# Point mutations at a nanobody interface with a DUF2624 protein

The nanobody covered a mostly helical surface of its target, a DUF2624 domain-containing protein from Bacillaceae. This surface brought together residues from both ends of the target chain, with charged and polar side chains lying beside aliphatic and aromatic ones.

Target sequence: MNEFTKRIMMNKLKELTAKEVLEYSQKFHLTISKTQAQAITNHLKNSKFDPTISEDRVKMFKKLAKITDMETANACQQLFQKLIKEYRIEHYFH

Starting nanobody (VHH, 122 residues): QWQLVESGGGLVQAGGSLRLSCTASGFTASRYLMGWYRQTAGNEREWVAFIFPRGSIDYADSVKGRFTISRDNAKNTVYLQMNSLKPEDTAVYYCATLKDNGFSFIVEVDYWGQGTPVTVSS

This is the structural model for those sequences.
């Protein structure tokens, strides 16, 4: 993945809103509350990580669990897996 | 019909400043990923700066710290403030809108402006 594409992806994560998280959760039949969606998007905005690297993702999910709870971190992980499958972008993630 | 009109280019001495403007018509610029590109003779257009609909901003490494992208939503205008200009910043500068492809990372330019030339003399 080149630098330009990675910068676009990182900025799209920062631009993700709680409303969009809720819309995706309904589409993917995930149970995500408004409070959880807010916590997920706030954490994404405040985190510096490479989402294509498994180690970075694990650290990000662990930090989210500490800030909130394991349920919220699990919801974020499920949402991530559904999103990368929906957009057929699994090959960018290690 | 969608249009982008750049202005503010010109001749400036090294170390000087210029402010480029890109006024959009036919659409609301703040709803789209807006960017500045530049092109030197014999080369492809290169990315300079982006501003995302919700305000996220990024810059090419060659201009970071010297250039600032911003917008005025009331005027439907995106700006590029260029400070500490160098001769290598000499180019035609283009405003662009980019398609929002969800989480697809393939970025396509939807519309280009006509370009505004910038010349930085030593």
């Amino acid at each position: 993945m080149n630098e330009f594409t990675k910068r676009i992806m990182m900025n799209k994560l920062k631009e993700l809103t709680a409303k969009e998280v809720l819309e995706y959760s309904q589409k993917f039949h995930l149970t995500i509350s408004k409070t959880q969606a807010q916590a997920i998007t706030n954490h994404l905005k405040n985190s510096k990580f490479d989402p294509t690297i498994s180690e970075d993702r694990v650290k990000m999910f662990k930090k989210l669990a500490k800030i909130t709870d394991m349920e919220t971190a699990n919801a974020c992980q499920q949402l991530f897996q559904k999103l990368i499958k929906e957009y057929r972008i699994e090959h960018y993630f290690h | 019909q969608w249009q982008l009109v750049e202005s503010g280019g010109g001749l400036v001495q090294a170390g000087g400043s210029l402010r480029l403007s890109c006024t959009a018509s036919g659409f609301t610029a703040s709803r789209y990923l807006m960017g500045w590109y530049r092109q030197t003779a014999g080369n492809e257009r290169e990315w300079v700066a982006f501003i995302f609909p919700r305000g996220s901003i990024d810059y090419a490494d060659s201009v970071k710290g010297r250039f600032t992208i911003s917008r005025d939503n009331a005027k439907n205008t995106v700006y590029l403030q260029m400070n500490s200009l160098k001769p290598e910043d000499t180019a035609v500068y283009y405003c662009a809108t980019l398609k929002d492809n969800g989480f697809s990372f393939i970025v396509e330019v939807d519309y280009w402006g006509q370009g505004t030339p910038v010349t930085v003399s030593s």

Every structure described here, and every gain, loss or tie in binding, was a computational estimate rather than a measurement. Residues are numbered sequentially along each chain, not by an antibody scheme.

In the starting model, binder W47 and F50 lay against target F4 and its neighbors. The binder's CDR2 loop made polar contacts with target R7, N11, E15 and E20, while CDR3 hydrogen-bonded to target K12 and reached the hydrophobic residues around it. Each trial introduced a mutation into the parent, meaning the best design up to that point.

## 1. G102L

The G102L variant showed poorer predicted binding than the parent. In CDR3, binder G102 had formed a backbone hydrogen bond with target K12. Leucine could in principle make the same bond, but the variant could not be placed reliably on the target. The loop may have needed the small size or backbone freedom of glycine, which was kept.

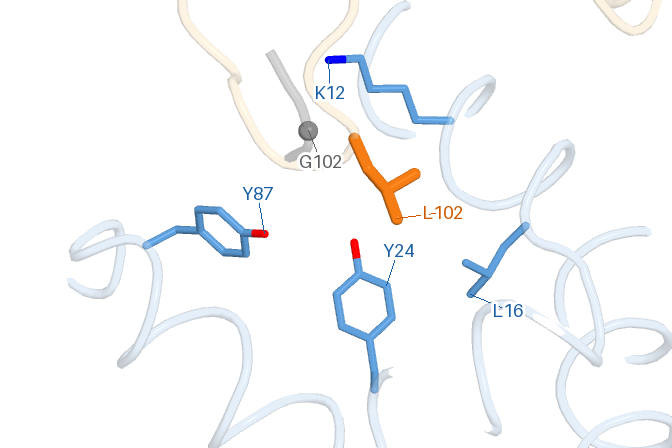
G102L is shown with the old side chain in gray, the new one in orange, and target K12, L16, Y24 and Y87 in blue. In every panel, a dashed line is a polar contact in that particular model; a bond that most other predictions lack is treated as absent in the text.

## 2. F103I

Against the parent, F103I was predicted to lose on binding and was dropped. Binder F103, in CDR3, had rested among target K12, L16, Y24, L83 and Y87, whereas the variant gave no dependable model of the complex. Isoleucine is also hydrophobic, so the difficulty may have been its shape, which branches immediately beside the backbone.

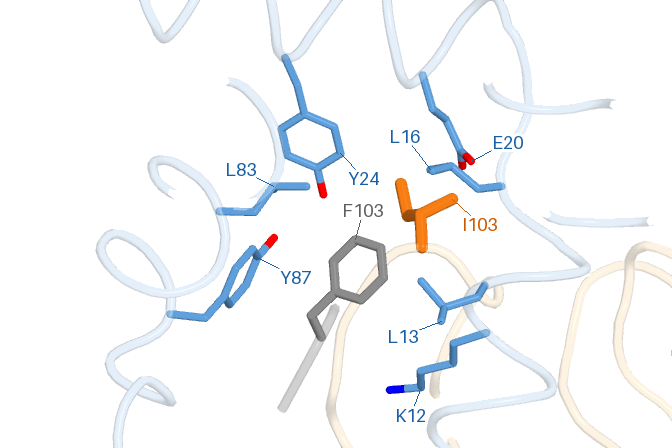
F103I is overlaid on the parent's pose, near target K12, L16, Y24, L83 and Y87.

## 3. F105W

F105W pushed predicted binding downward. The ring of binder F105, also in CDR3, had covered a patch formed by target T5, M9, I89 and Y92. With tryptophan there, the binding arrangement became uncertain. The larger indole ring was plausibly more than the patch could accommodate, and the parent was retained.

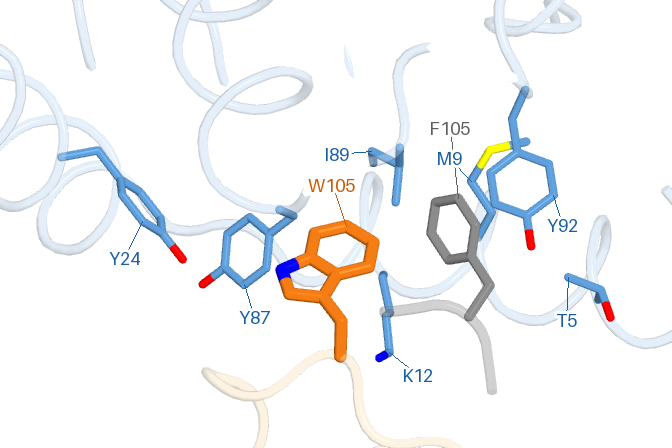
F105W is superimposed on the parent's pose beside target T5, M9, I89 and Y92.

## 4. R54Q

The R54Q variant showed weaker computed binding and was set aside. In CDR2, binder R54 had formed a salt bridge with target E20, lain against E15 and T17, and hydrogen-bonded with E15. No trustworthy contacts emerged for the variant. Glutamine can form hydrogen bonds but is shorter and uncharged, suggesting that arginine's reach and positive charge suited this acidic region.

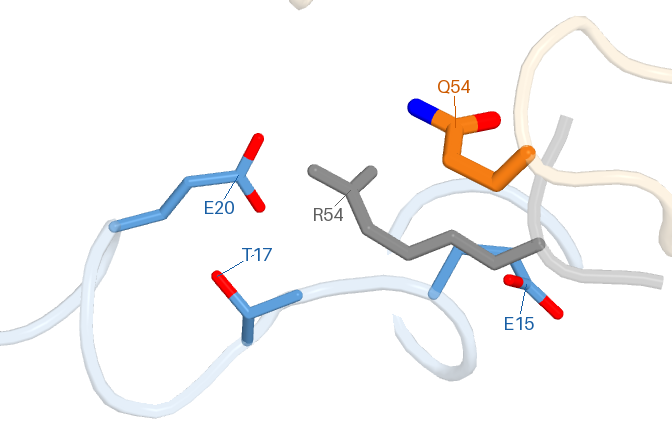
R54Q is shown with target E15, T17 and E20.

## 5. Y59L

Compared with the parent, Y59L likely lost on binding, according to the prediction. Binder Y59, in CDR2, had contacted target R7 through a backbone hydrogen bond, which does not require a tyrosine side chain. The variant's placement was unresolved, and the contacts did not explain the loss. Tyrosine stayed.

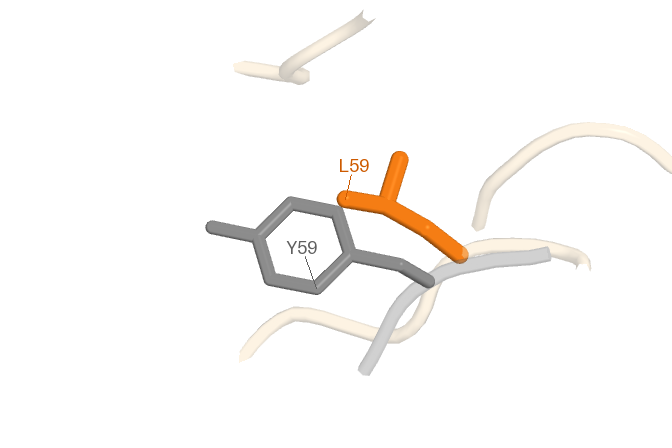
Y59L is shown with no target residue close enough to be drawn.

## 6. R54E

R54E drove predicted binding sharply downward and was discarded. It put a negative charge where binder R54 had paired with target E20 and lain beside target E15. Although no reliable complex was obtained, repulsion from these glutamates was a reasonable inference. It would also account for charge reversal costing more than the neutral glutamine had.

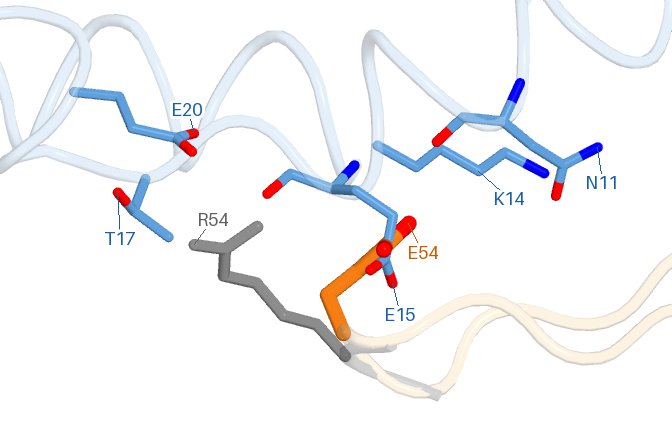
R54E is laid onto the parent's pose, with target E15, T17 and E20 nearby.

## 7. I57T

The I57T variant showed poorer modelled binding, so isoleucine remained. Binder I57, in CDR2, had only grazed target N11, and the threonine variant had no well-defined position on the target. So marginal a contact did not account for the result. Isoleucine may instead have supported the nanobody's own structure in a way that the smaller, more polar threonine could not.

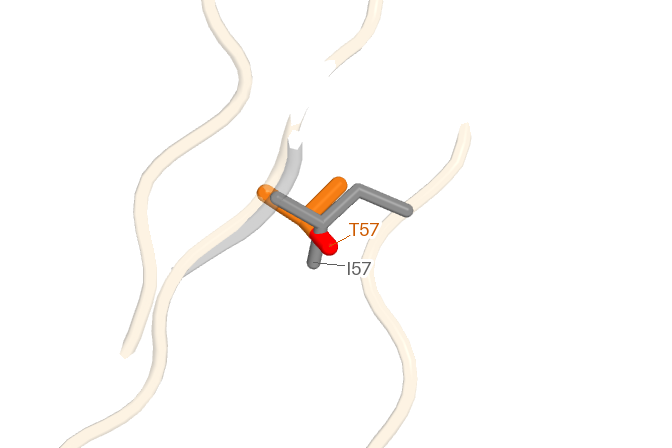
I57T is shown without target residues, as none lay near enough to draw.

## 8. S104Q

Against the parent, S104Q was predicted to tie on binding. Binder Q104 preserved the CDR3 backbone hydrogen bond to target K12 and added one to the backbone of target Y87. Elsewhere, binder F105 gained contact with target F93, and binder D61 no longer sat near the similarly charged target E3. The cost of ordering and desolvating a flexible glutamine may have offset these changes. The mutation was not carried forward.

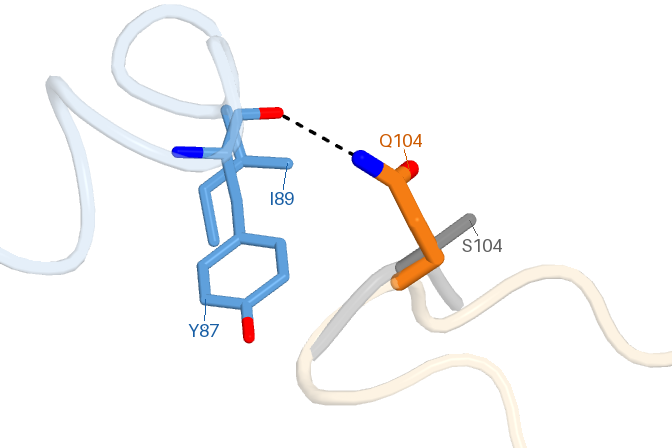
S104Q is shown next to target Y87 and I89.

## 9. F103L

F103L left predicted binding essentially where it was. Like phenylalanine, binder L103 packed against target L16, Y24, L83 and Y87. It gave up the contact with target K12 and gained a backbone hydrogen bond to Y87. An aromatic ring therefore appeared dispensable, and the contrast with isoleucine suggested that branching farther from the backbone fitted better. The tie left the starting design as the parent.

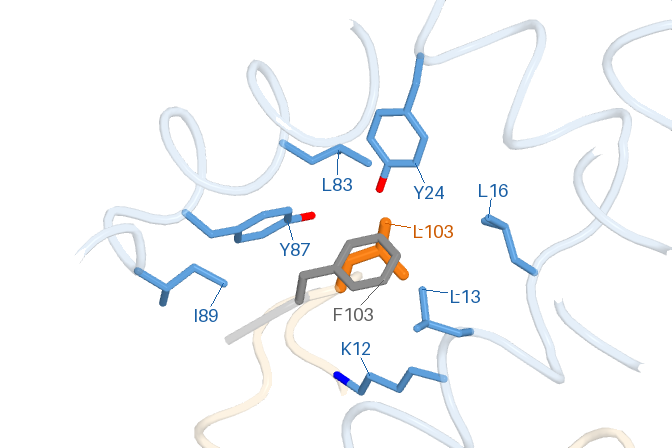
F103L is shown among target K12, L16, Y24, L83 and Y87.

## 10. S56V

The S56V variant showed reduced predicted binding and was not adopted. Binder S56, in CDR2, had nestled against target N11 and E15, hydrogen-bonding to E15 through both its backbone and its side chain. The variant could not be positioned with certainty. Valine lacks the hydroxyl group and probably brought nonpolar bulk into a close, polar contact.

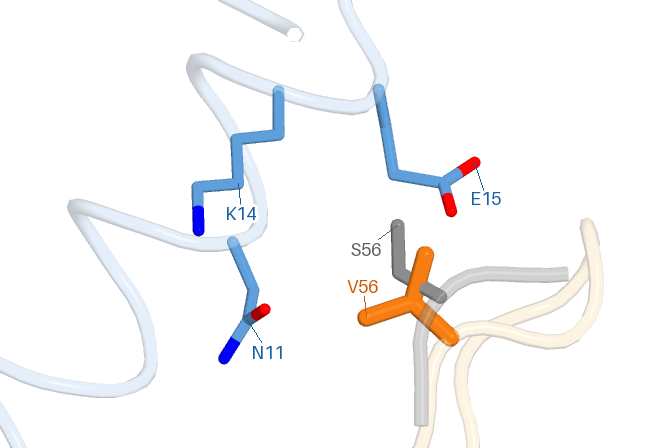
S56V is shown with target N11, K14 and E15.

## 11. F105P

Against the parent, F105P was predicted to win on binding. Binder P105 still contacted target T5, M9 and I89, although it did not reach Y92 in this model. Binder F103 picked up target L13, and binder D61 was no longer close to the like charge of target E3.

Proline offers a compact nonpolar ring and restricts the backbone, so it may have held CDR3 in a suitable shape while still covering the patch. That reading agreed with the loss seen for bulky tryptophan. The F105P design became the parent.

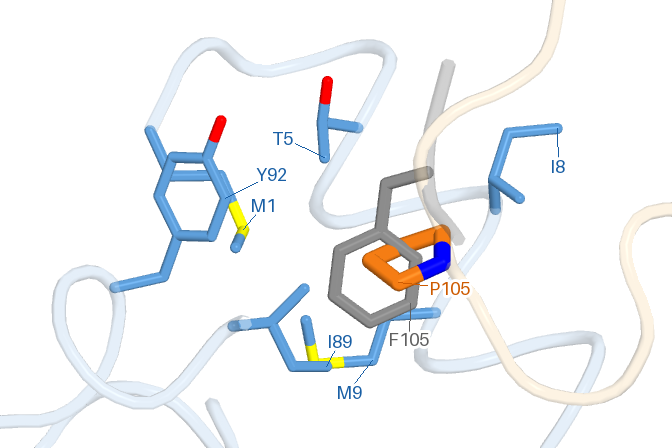
F105P is shown beside target T5, I8, M9, I89 and Y92.

## 12. G55H

G55H moved computed binding in neither direction to any real extent. In CDR2, binder G55 had made a backbone hydrogen bond to target E15, which histidine merely brushed. Meanwhile, binder F50 gained contact with target N11, and binder F52 with target K12. The added packing may have compensated for the lost bond. The parent kept its glycine.

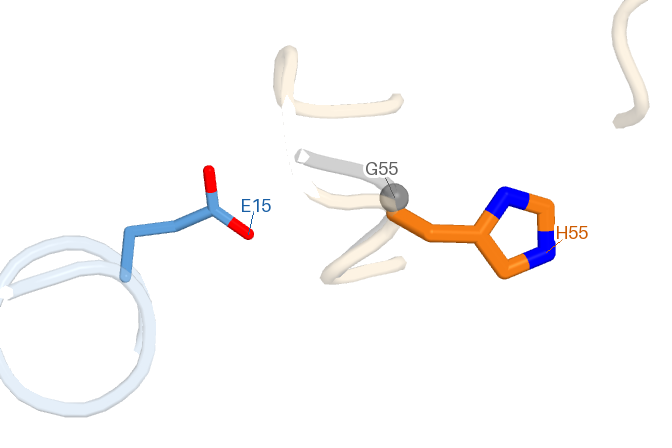
G55H is shown next to target E15.

## 13. F52D

The F52D variant showed much poorer predicted binding and was rejected. In the parent, the CDR2 residue F52 had lain across target N11 and E15, but no credible arrangement was found with aspartate. The mutation removed a broad packing surface and probably put a negative charge near target E15. As with R54E, an acidic side chain seemed ill suited to this part of the target.

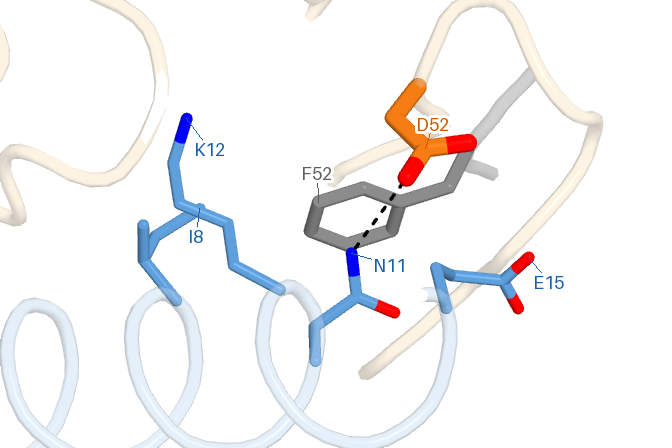
F52D is shown with target I8, N11, K12 and E15.

## 14. G102H

Set against the parent, G102H lost on modelled binding. Binder H102 retained the backbone hydrogen bond to target K12 and added packing against target Y87, so the contacts offered no explanation. Since leucine had also fared worse here, the loop may have preferred a conformation most accessible to glycine. G102 was again retained.

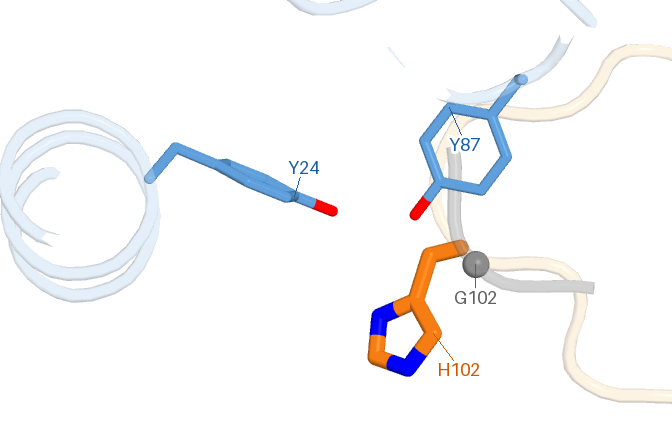
G102H is shown near target Y24 and Y87.

## 15. F103S

F103S pushed predicted binding far downward, and the parent stood. Binder F103 had been in contact with target K12, L13, L83 and Y87, while the serine variant yielded no reliable geometry. A small polar side chain would leave this largely hydrophobic pocket unfilled. That would fit a heavier loss than with isoleucine, as well as the tolerance of leucine.

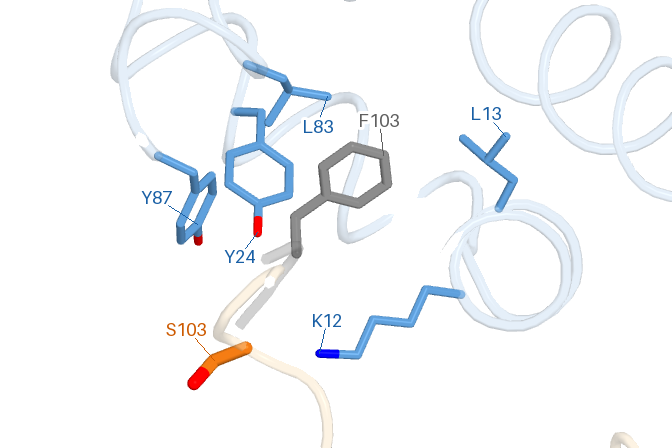
F103S is overlaid on the parent's pose among target K12, L13, Y24, L83 and Y87.

## 16. P53K

The P53K variant showed essentially unchanged predicted binding. Binder P53, in CDR2, had made only glancing contact with target E15, whereas K53 formed a backbone hydrogen bond to it. The lysine made no salt bridge, suggesting that a positive charge was of little use unless it reached an acidic partner. The mutation was not kept.

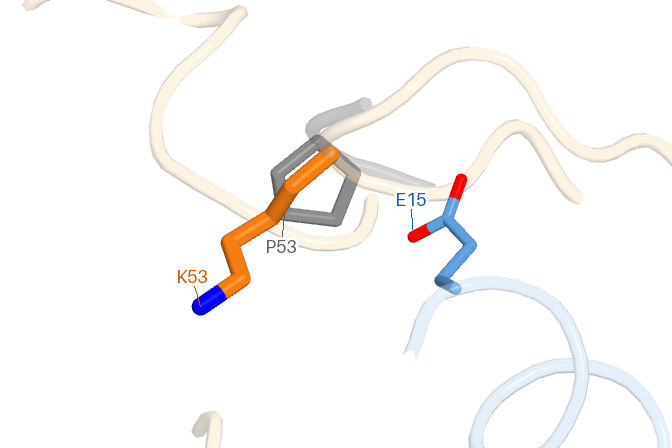
P53K is shown beside target E15.

## 17. I106D

Relative to the parent, I106D came out ahead on predicted binding. Binder I106, in CDR3, had scarcely reached target Y92, but aspartate both hydrogen-bonded to that tyrosine and packed against it. A carboxylate is a good acceptor for a tyrosine hydroxyl, so the gain plausibly came from replacing an underused hydrophobic group with a specific polar partner. The parent became F105P+I106D.

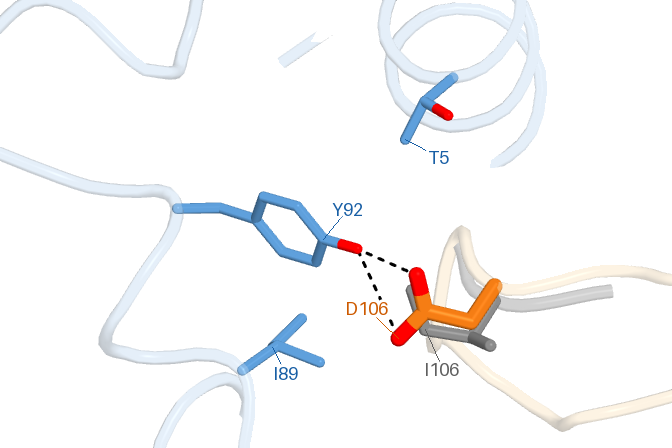
I106D is shown with target T5, I89 and Y92.

## 18. F103L

Introduced into F105P+I106D, F103L pushed predicted binding upward and was kept. In this parent, binder F103 had contacted target L13, L83, Y87 and I89. Leucine retained L83 and Y87, exchanged L13 and I89 for L16 and Y24, and added a backbone hydrogen bond to Y87. Binder N101 also gained a hydrogen bond to target K12.

The same mutation had been neutral in trial 9, when phenylalanine already reached target L16 and Y24. The neighboring mutations may have altered the loop so that leucine fitted the pocket better, although their separate parts in this effect were not isolated.

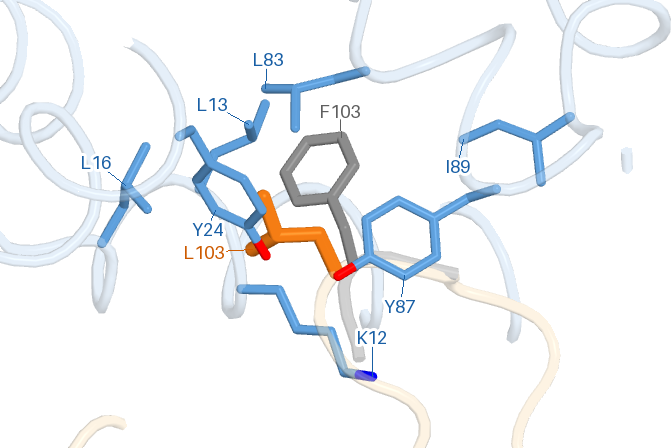
F103L is shown with target K12, L13, L16, Y24, L83, Y87 and I89.

## The resulting design

The best design overall was F103L+F105P+I106D, whose predicted binding was far better than that of the starting nanobody. Its interface was modelled with confidence, and all three mutations lay in CDR3.

Final sequence: QWQLVESGGGLVQAGGSLRLSCTASGFTASRYLMGWYRQTAGNEREWVAFIFPRGSIDYADSVKGRFTISRDNAKNTVYLQMNSLKPEDTAVYYCATLKDNGLSPDVEVDYWGQGTPVTVSS

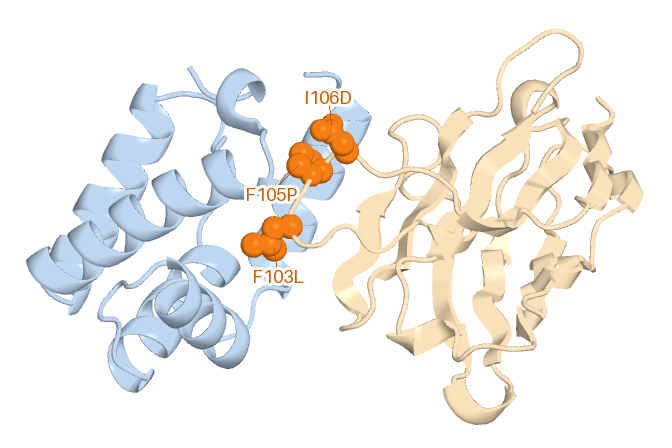
The final complex is shown with the target in pale blue, the binder in pale orange, and the side chains of F103L+F105P+I106D as orange spheres.

## What the predictions favored

In CDR3, the predictions favored hydrophobic side chains of suitable shape over sheer size. Binder position 103 called for leucine or phenylalanine against target L16, Y24, L83 and Y87, with leucine preferred once P105 and D106 were present. Proline suited position 105, over target T5, M9 and I89, and aspartate at 106 supplied a hydrogen-bond partner for target Y92. Glycine was preferred at 102, whose backbone, like that of 104, bonded to target K12.

In CDR2, they favored the starting chemistry around target E15: an aromatic ring at binder position 52, arginine at 54 to pair with target E20, and a small hydrogen-bonding serine at 56. Binder W47, F50 and V107 also packed in the region of target F4 and I8, and binder D58 and D61 formed salt bridges with target R7, but these positions were not varied.

The largest predicted losses came from acidic residues at binder positions 52 and 54 and from serine at 103. Also disfavored were glutamine at 54, valine at 56, bulky residues at 102, isoleucine at 103 and tryptophan at 105, along with I57T and Y59L despite their limited contacts. Added contacts alone did not ensure better predicted binding, and a neutral mutation was worth revisiting after its neighbors had changed.